Antibody mutations against PH, RCC1 and FYVE domains-containing protein 1

The target is the PH domain of this Arabidopsis thaliana protein: KKGTQLLKYGRKGKPKFYPFRLSSDEKSLIWISSSGEKRLKLASVSKIVPGQRTAVFQRYLRPEKDYLSFSLLYNGKKKSLDLICKDKVEAEIWIGGLKTLI

The starting antibody Fv, numbered sequentially along its heavy (H:) and light (L:) chains, is: VH: QVQLVQSGAEVKKPGASVKVSCKASGYTSTDYGVNWVRQAPGQGLEWMGWIHERQGITDYAQKVQGRVTMTADTSTSTAYMDLRSLRSDDTAVYYCARDEAINQILIMTVWGQGTTVTVSS VL: DIVMTQTPLSLSVTPGQPASISCKSSQSVTDKWGVTFLYWYLQKPGQPPQLLIYEGSERASGVPDRFSGSGSGTDFTLKISRVEAEDVGIYYCMQIFRFPYTFGQGTKVEIK

Here is the predicted structure of the unmutated complex.
């Protein structure tokens, strides 16, 4: 399946859109970066944090998008994947779906 | 280590304004926020507001909304809290408290020494 | 605004004895994903507050293991298993679930 475009914040550089999708077994989140396919095992995620609460998001806050934003904390909470959805429906689907799989 | 040093004590009359400064030293980042918290004599802590230093985004407690302005000067690593139209019940110790990341989440962790503001006629 | 209510407001404790402080919020400060935005601070005499517990139950760096936090939703507890002289001060719970951030009234802990 094609990915859903989500705005991903990184520790460096400007946020960029990437296509995000679940693996066929629904055990990994997959996205295609400029350097190739990236994967995050959902079993490694300890928390889903709604809003722009992480240090990565604080690099450039967009308060008007807060209700569309969330982070996945993984690797023992040492890393975060920080994402903004395009609208409320997409945010509810992603956050709700990821909660059930984690 | 990050340290926050605040400006000295102030005595003001009702109706005046006060501007408290909070200078950061040590290893610091302007991508984080600074909170302002006050404590009236013999009373508990009261959050007044928050500013994102680099972007200047603010959020203020409703009790002080309209009377407070929080600013930051990133070139000097200094945050400011300006409280106008002072009243006797604004008498308090005013703290700045800087957010730091704990497990990727920002938490009010480093506090300044406090600035006593006395409002009396 | 989310109101934070602490009980008791004052404790007088014999050294070495346990202490327990309750904090109740007017609304849940645990989000639907299980993340708790409840923190505990200690303000020792003449000092600014210092962080003790984050996320309801996690000890901040350097905080002795005699301090423990528990609870979720609206009901939270801070326990000190054996109170020492250095634990004297005022304990505050605080929520950062939503602006405006709010503190409990404080609980003063003294040695008798």
């Amino acid at each position: 399946k094609k990915g859903t475009q989500l705005l991903k914040y990184g520790r460096k550089g400007k946020p960029k859109f990437y296509p995000f999708r679940l693996s066929s077994d629904e055990k990994s989140l997959i996205w295609i970066s400029s350097s190739g396919e990236k994967r995050l095992k959902l079993a490694s995620v300890s928390k889903i944090v709604p809003g722009q609460r992480t240090a990565v998001f604080q690099r450039y806050l967009r308060p008007e998008k807060d209700y569309l934003s969330f982070s996945l904390l993984y690797n023992g909470k040492k890393k975060s994947l920080d994402l903004i959805c395009k609208d409320k429906v997409e945010a509810e689907i992603w956050i709700g779906g990821l909660k059930t799989l984690i | 280590q990050v340290q926050l040093v605040q400006s000295g004590a102030e005595v003001k009359k009702p109706g005046a304004s006060v501007k408290v400064s909070c200078k950061a030293s040590g290893y610091t980042s302007t991508d984080y926020g600074v909170n302002w918290v006050r404590q009236a004599p013999g009373q508990g802590l009261e959050w007044m507001g928050w500013i994102h230093e680099r972007q200047g985004i603010t959020d203020y407690a409703q009790k002080v909304q309209g009377r407070v302005t929080m600013t930051a000067d990133t070139s000097t690593s200094t945050a400011y809290m300006d409280l106008r139209s002072l009243r006797s019940d604004d008498t308090a110790v005013y703290y700045c408290a800087r957010d730091e990341a704990i497990n990727q989440i920002l938490i009010m962790t480093v506090w300044g020494q406090g600035t006593t503001v006395t409002v009396s006629s | 605004d989310i109101v934070m209510t602490q009980t008791p407001l004052s404790l007088s404790v014999t050294p070495g004895q346990p202490a327990s402080i309750s904090c109740k919020s007017s609304q849940s400060v645990t989000d639907k994903w299980g993340v708790t935005f409840l923190y505990w601070y200690l303000q020792k005499p003449g000092q600014p507050p210092q962080l003790l517990i984050y996320e309801g139950s996690e000890r901040a760096s350097g905080v002795p293991d005699r301090f423990s936090g528990s609870g979720s939703g609206t009901d939270f507890t801070l326990k000190i298993s054996r109170v020492e002289a250095e634990d004297v001060g005022i304990y505050y719970c605080m929520q950062i679930f939503r602006f405006p951030y709010t503190f409990g009234q404080g609980t003063k802990v003294e040695i008798k």

Nothing here is measured in a lab; every structure and effect is a computed prediction.

Does changing L:glutamate 55 to tryptophan and L:isoleucine 96 to glutamate bring stronger binding than the starting reference shows?

Result: No, predicted binding weakens greatly. In the reference, L:Glu55 forms a salt bridge with target Lys47, and the L:Ile96 backbone hydrogen-bonds to target Arg53. The candidate cannot be placed reliably on the target. Tryptophan cannot keep the salt bridge, though either mutation could be responsible.

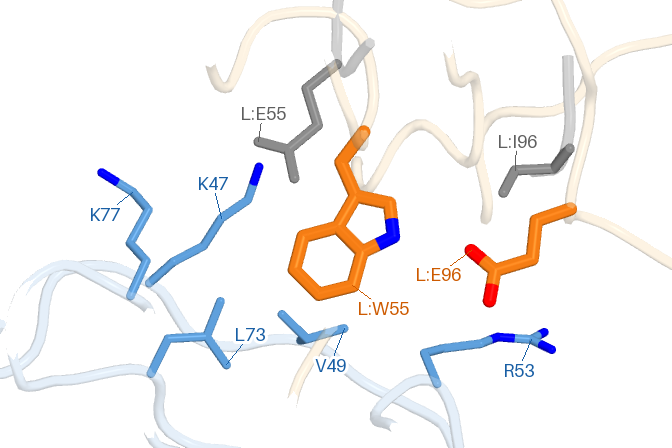
L:Glutamate 55 to tryptophan and L:isoleucine 96 to glutamate, with old side chains gray, new ones orange, and target residues, including Lys47 and Arg53, blue. Here and below, any dashes link polar atoms that lie close in one sampled model; the text follows the consensus of the predictions, so the two can differ.

Is the effect of H:isoleucine 105 to histidine on affinity positive, negative, or null?

Result: Strongly negative, in the prediction. H:Ile105, in CDR-H3, rests against target Val49, Arg53 and Leu73. With histidine, no convincing complex emerges, suggesting that a polar ring suits this largely hydrophobic patch poorly.

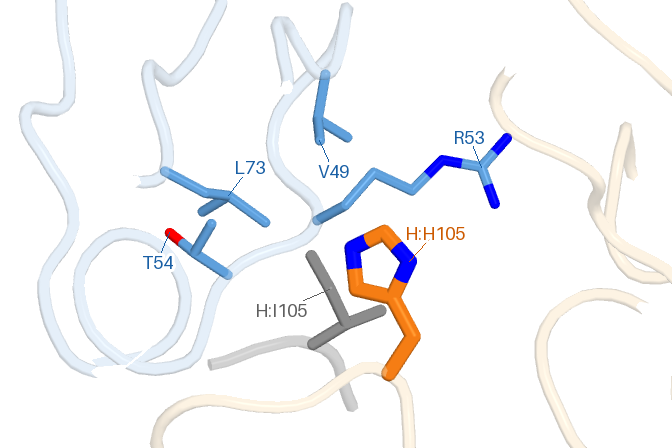
H:Isoleucine 105 to histidine, overlaid on the reference pose near target Val49, Arg53 and Leu73.

With H:tyrosine 32 to glycine and L:tryptophan 33 to phenylalanine, does the antibody still hold the target as well?

Result: Yes, and it is predicted to hold better, so this becomes the reference. H:Tyr32 lies against target Ala55, whereas glycine only grazes target Gln58. In CDR-L1, the smaller ring of L:Phe33 keeps tryptophan's contacts with target Pro50, Ile95 and Lys99. These contacts do not explain the gain, and neither mutation is tested alone.

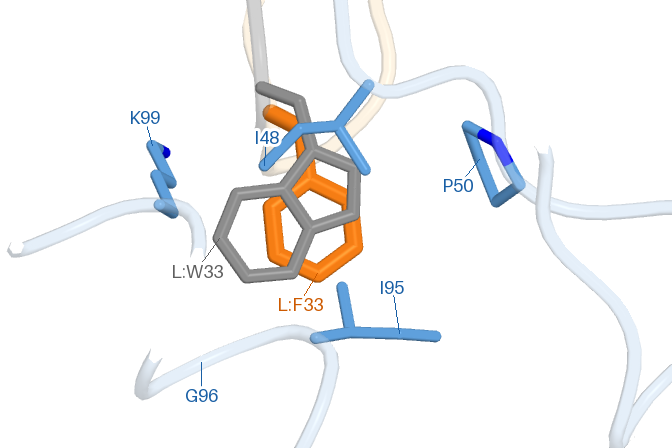
L:Tryptophan 33 to phenylalanine, beside target Pro50, Ile95 and Lys99.

Can H:aspartate 31 to glutamine with H:leucine 106 to tyrosine be regarded as beneficial for engaging the target?

Result: No, the pair is predicted to be very detrimental. H:Asp31 only brushes target Gln58 and Arg59, while H:Leu106 fits against target Thr54, Ala55 and Gln58 and shares a backbone hydrogen bond with target Arg53. Tyrosine may be too bulky there, but the candidate gives no dependable structure in which to check.

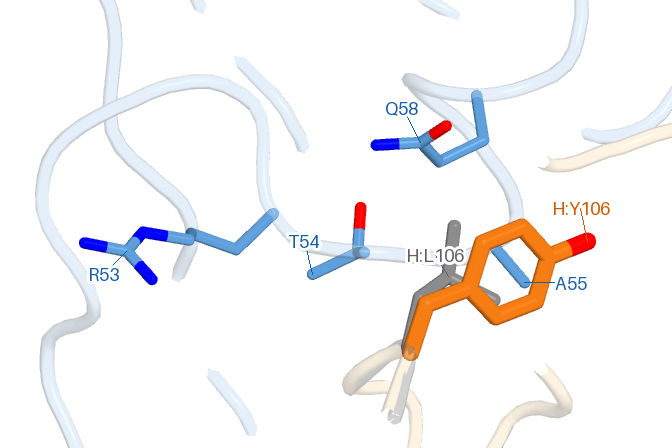
H:Leucine 106 to tyrosine, beside target Arg53, Thr54, Ala55 and Gln58.

Does H:glutamine 55 to tyrosine produce stronger binding than the reference has?

Result: No, modelled binding falls sharply. H:Gln55, in CDR-H2, lies against target Tyr60 and Leu61 and hydrogen-bonds to the latter's backbone. The candidate's placement is uncertain; a large, rigid ring probably cannot reproduce the flexible amide's bond.

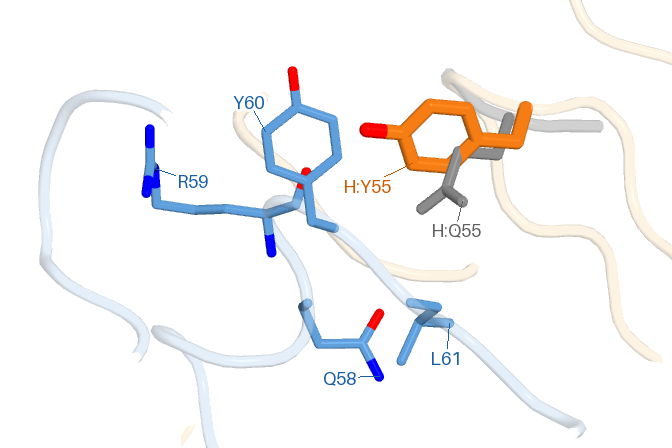
H:Glutamine 55 to tyrosine, overlaid on the reference pose near target Tyr60 and Leu61.

Is the combined effect of H:glutamine 104 to tyrosine and L:isoleucine 96 to lysine positive, negative, or null?

Result: Negative, with a large loss of predicted affinity. H:Gln104 touches target Leu73, Lys78 and Lys79 and hydrogen-bonds to the target backbone at Ala55 and Lys78. The L:Ile96 backbone bonds to target Arg53. No trustworthy complex is found for the candidate. Tyrosine may disrupt glutamine's bonding, or the new lysine may repel the arginine.

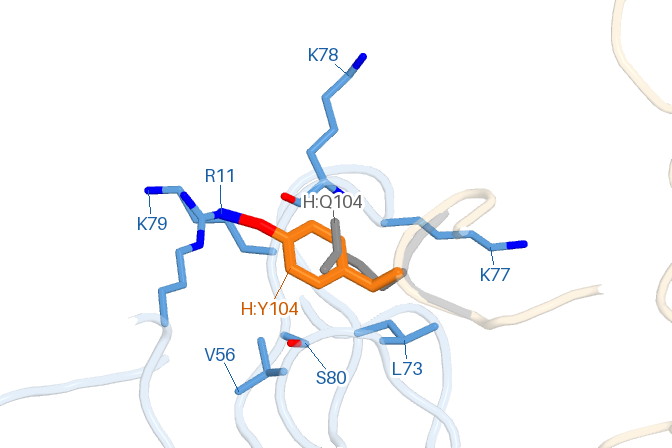
H:Glutamine 104 to tyrosine, with target residues including Leu73, Lys78 and Lys79.

Does the L:phenylalanine 37 to tryptophan candidate hold onto the target as well as the reference?

Result: Yes, and far better by prediction, making it the new reference. L:Phe37 contacts target Arg53; tryptophan keeps that contact and also reaches target Val49. Its broader ring plausibly covers more hydrophobic surface while still lying against the arginine.

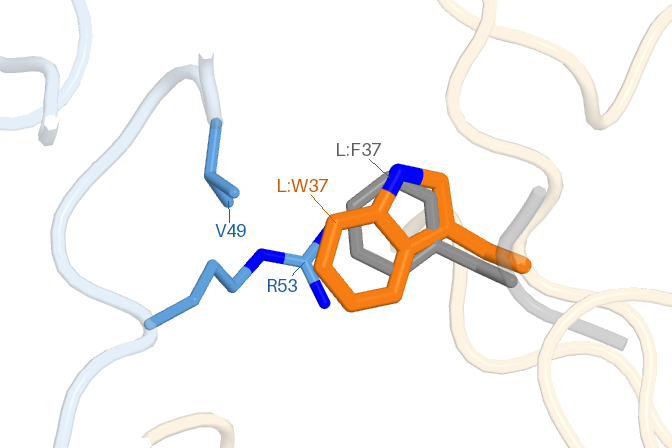
L:Phenylalanine 37 to tryptophan, beside target Val49 and Arg53.

Can H:aspartate 31 to serine with H:glutamine 104 to leucine be considered beneficial?

Result: No, computed binding suffers greatly. H:Asp31 rests on target Arg59 in this reference, while serine merely skims target Gln58. H:Leu104 touches target Arg53 but loses glutamine's hydrogen bonds to target Ala55 and Lys78 and its packing against target Lys78 and Lys79. Those losses are a likely cause, although serine may contribute.

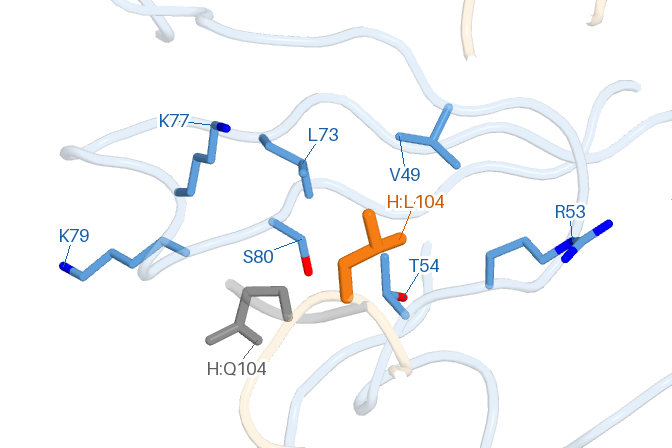
H:Glutamine 104 to leucine, with target residues including Arg53, Leu73 and Lys79.

Do H:isoleucine 57 to arginine and H:leucine 106 to phenylalanine strengthen binding?

Result: No, binding is predicted to be much weaker. H:Arg57 still meets target Pro63, and H:Phe106 keeps the backbone bond to target Arg53 and the contacts with target Ala55 and Gln58. H:Ile105 even gains a contact with target Thr54, so the contacts leave this loss unexplained.

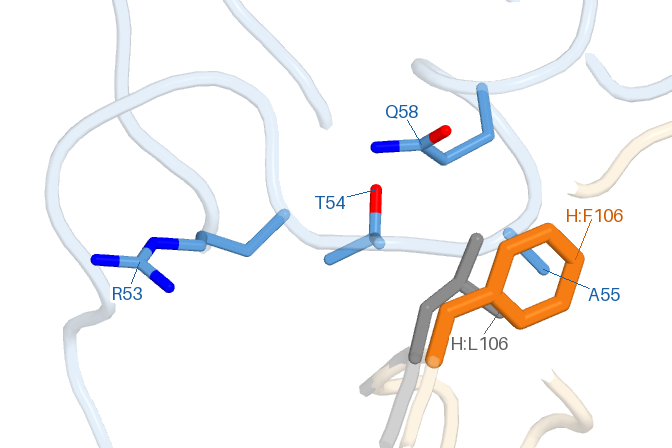
H:Leucine 106 to phenylalanine, beside target Arg53, Thr54, Ala55 and Gln58.

Is H:isoleucine 105 to glutamate positive, negative, or null for affinity?

Result: Negative, by a wide computed margin. Isoleucine sits against target Val49 and Leu73, and with glutamate no reliable binding arrangement appears. Burying a charge is costly and, as with histidine, the patch seems to prefer a nonpolar partner.

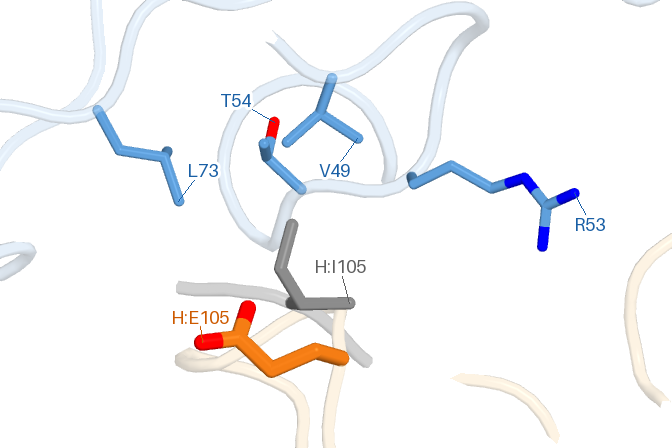
H:Isoleucine 105 to glutamate, overlaid on the reference pose near target Val49 and Leu73.

After H:leucine 106 to tryptophan, does the antibody hold on as well as before?

Result: No, it is expected to hold far less well. Tryptophan retains leucine's backbone bond to target Arg53 and contacts with target Ala55 and Gln58, but H:Gln104 loses touch with target Lys79. Extra bulk may disturb the loop, which would also fit the tyrosine and phenylalanine candidates at this position.

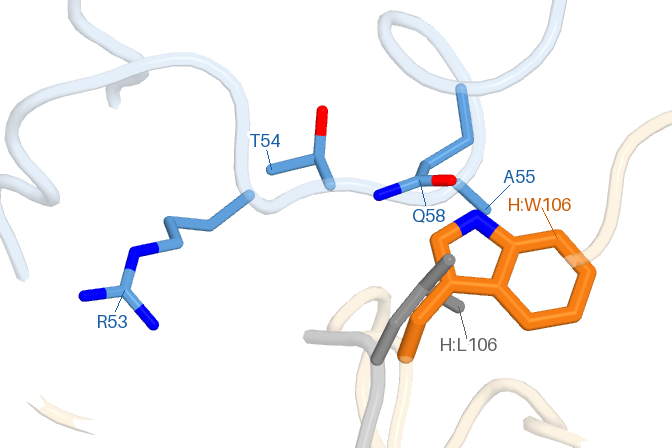
H:Leucine 106 to tryptophan, beside target Arg53, Ala55 and Gln58.

Can H:glutamine 55 to glutamate be counted as beneficial for engagement?

Result: No, it is modelled as highly detrimental. Contacts with target Tyr60 and Leu61 persist, including the hydrogen bond, and H:Ile57 now also touches target Leu61. The contacts alone give no explanation. Taken with the tyrosine candidate, this suggests that the site prefers a neutral amide.

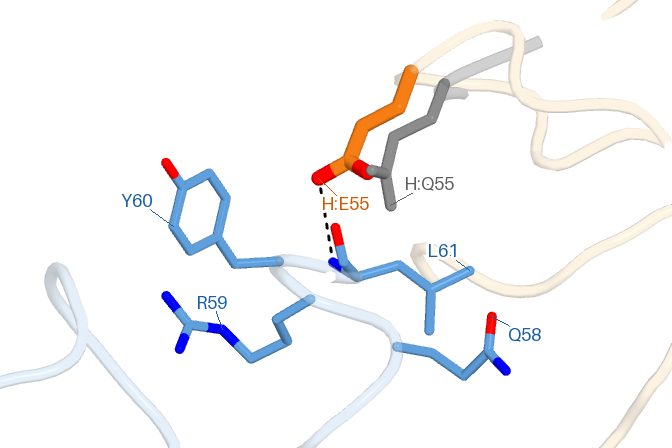
H:Glutamine 55 to glutamate, beside target Tyr60 and Leu61.

Do H:alanine 101 to serine and H:asparagine 103 to tyrosine bring about stronger binding?

Result: No, predicted binding drops steeply. H:Ala101 grazes target Ala55 and H:Asn103 lies against target Lys77, but neither replacement keeps a steady contact. L:Glu55 gains a salt bridge to target Lys77, while H:Ile105 parts from target Val49. CDR-H3 may shift, through either mutation or both.

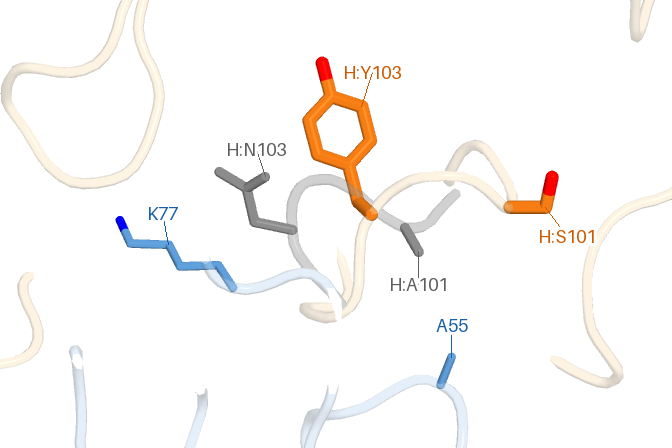
H:Asparagine 103 to tyrosine and H:alanine 101 to serine, with target Ala55 and Lys77.

Is the effect of H:asparagine 103 to aspartate with L:phenylalanine 97 to isoleucine positive, negative, or null?

Result: Positive for predicted affinity, and both mutations join the reference. H:Asp103 keeps the contact with target Lys77, while L:Ile97 loses phenylalanine's backbone hydrogen bond to target Arg53 and scarcely meets it. A negative charge near lysine may help, but no salt bridge is seen there and neither mutation is isolated.

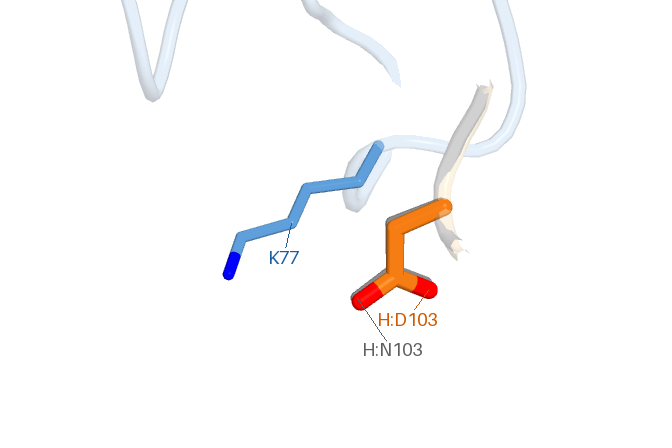
H:Asparagine 103 to aspartate, beside target Lys77.

With H:aspartate 31 to asparagine and L:phenylalanine 33 to glutamine, is the target still held as well?

Result: No, the predicted hold is far weaker. H:Asp31 only brushes target Gln58 and Arg59, whereas L:Phe33 nestles against target Pro50, Ile95 and Lys99. The candidate cannot be positioned with confidence. Losing the ring's hydrophobic packing is a plausible cause, though losing the negative charge may also matter.

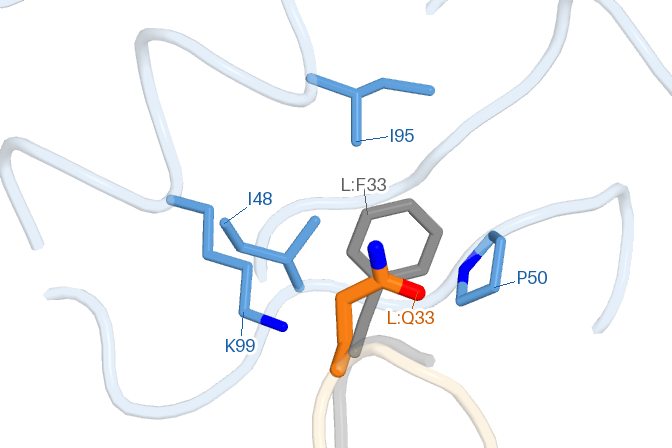
L:Phenylalanine 33 to glutamine, overlaid on the reference pose near target Pro50, Ile95 and Lys99.

The best design, predicted to bind far better than the start, carries H:Gly32, H:Asp103, L:Phe33, L:Trp37 and L:Ile97: VH: QVQLVQSGAEVKKPGASVKVSCKASGYTSTDGGVNWVRQAPGQGLEWMGWIHERQGITDYAQKVQGRVTMTADTSTSTAYMDLRSLRSDDTAVYYCARDEAIDQILIMTVWGQGTTVTVSS VL: DIVMTQTPLSLSVTPGQPASISCKSSQSVTDKFGVTWLYWYLQKPGQPPQLLIYEGSERASGVPDRFSGSGSGTDFTLKISRVEAEDVGIYYCMQIIRFPYTFGQGTKVEIK

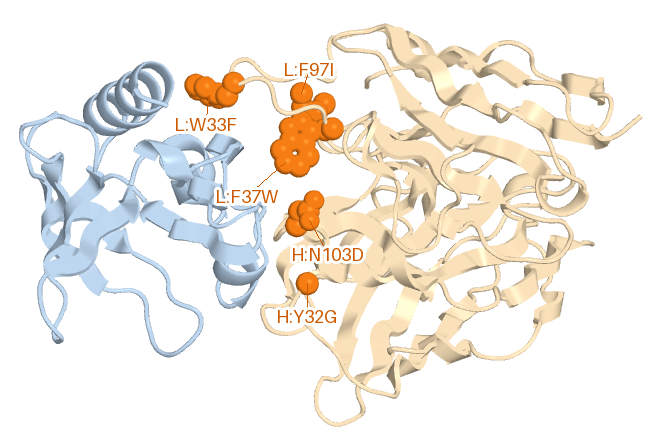
The final complex, with the target pale blue, the antibody pale orange, and side chains that differ from the start as orange spheres.

What does this target want from a binder? The predictions favor nonpolar cover for target Val49 and Leu73. H:Ile105 meets both, and L:Trp37, the only gain traced to a single mutation, spans target Val49 and Arg53. They also favor leucine at H:106, an aromatic ring at L:33 against target Pro50 and Ile95, and glutamines at H:55 and H:104 that hydrogen-bond to the target backbone. Acidic L:Glu55 and H:Asp103 face target Lys47 and Lys77, respectively. The evidence for these acids, L:33 and H:104 comes only from paired mutations.

The predictions disfavor polar or charged residues at H:105, aromatic bulk at H:106, and a ring or negative charge at H:55, even where the original contacts appear to survive.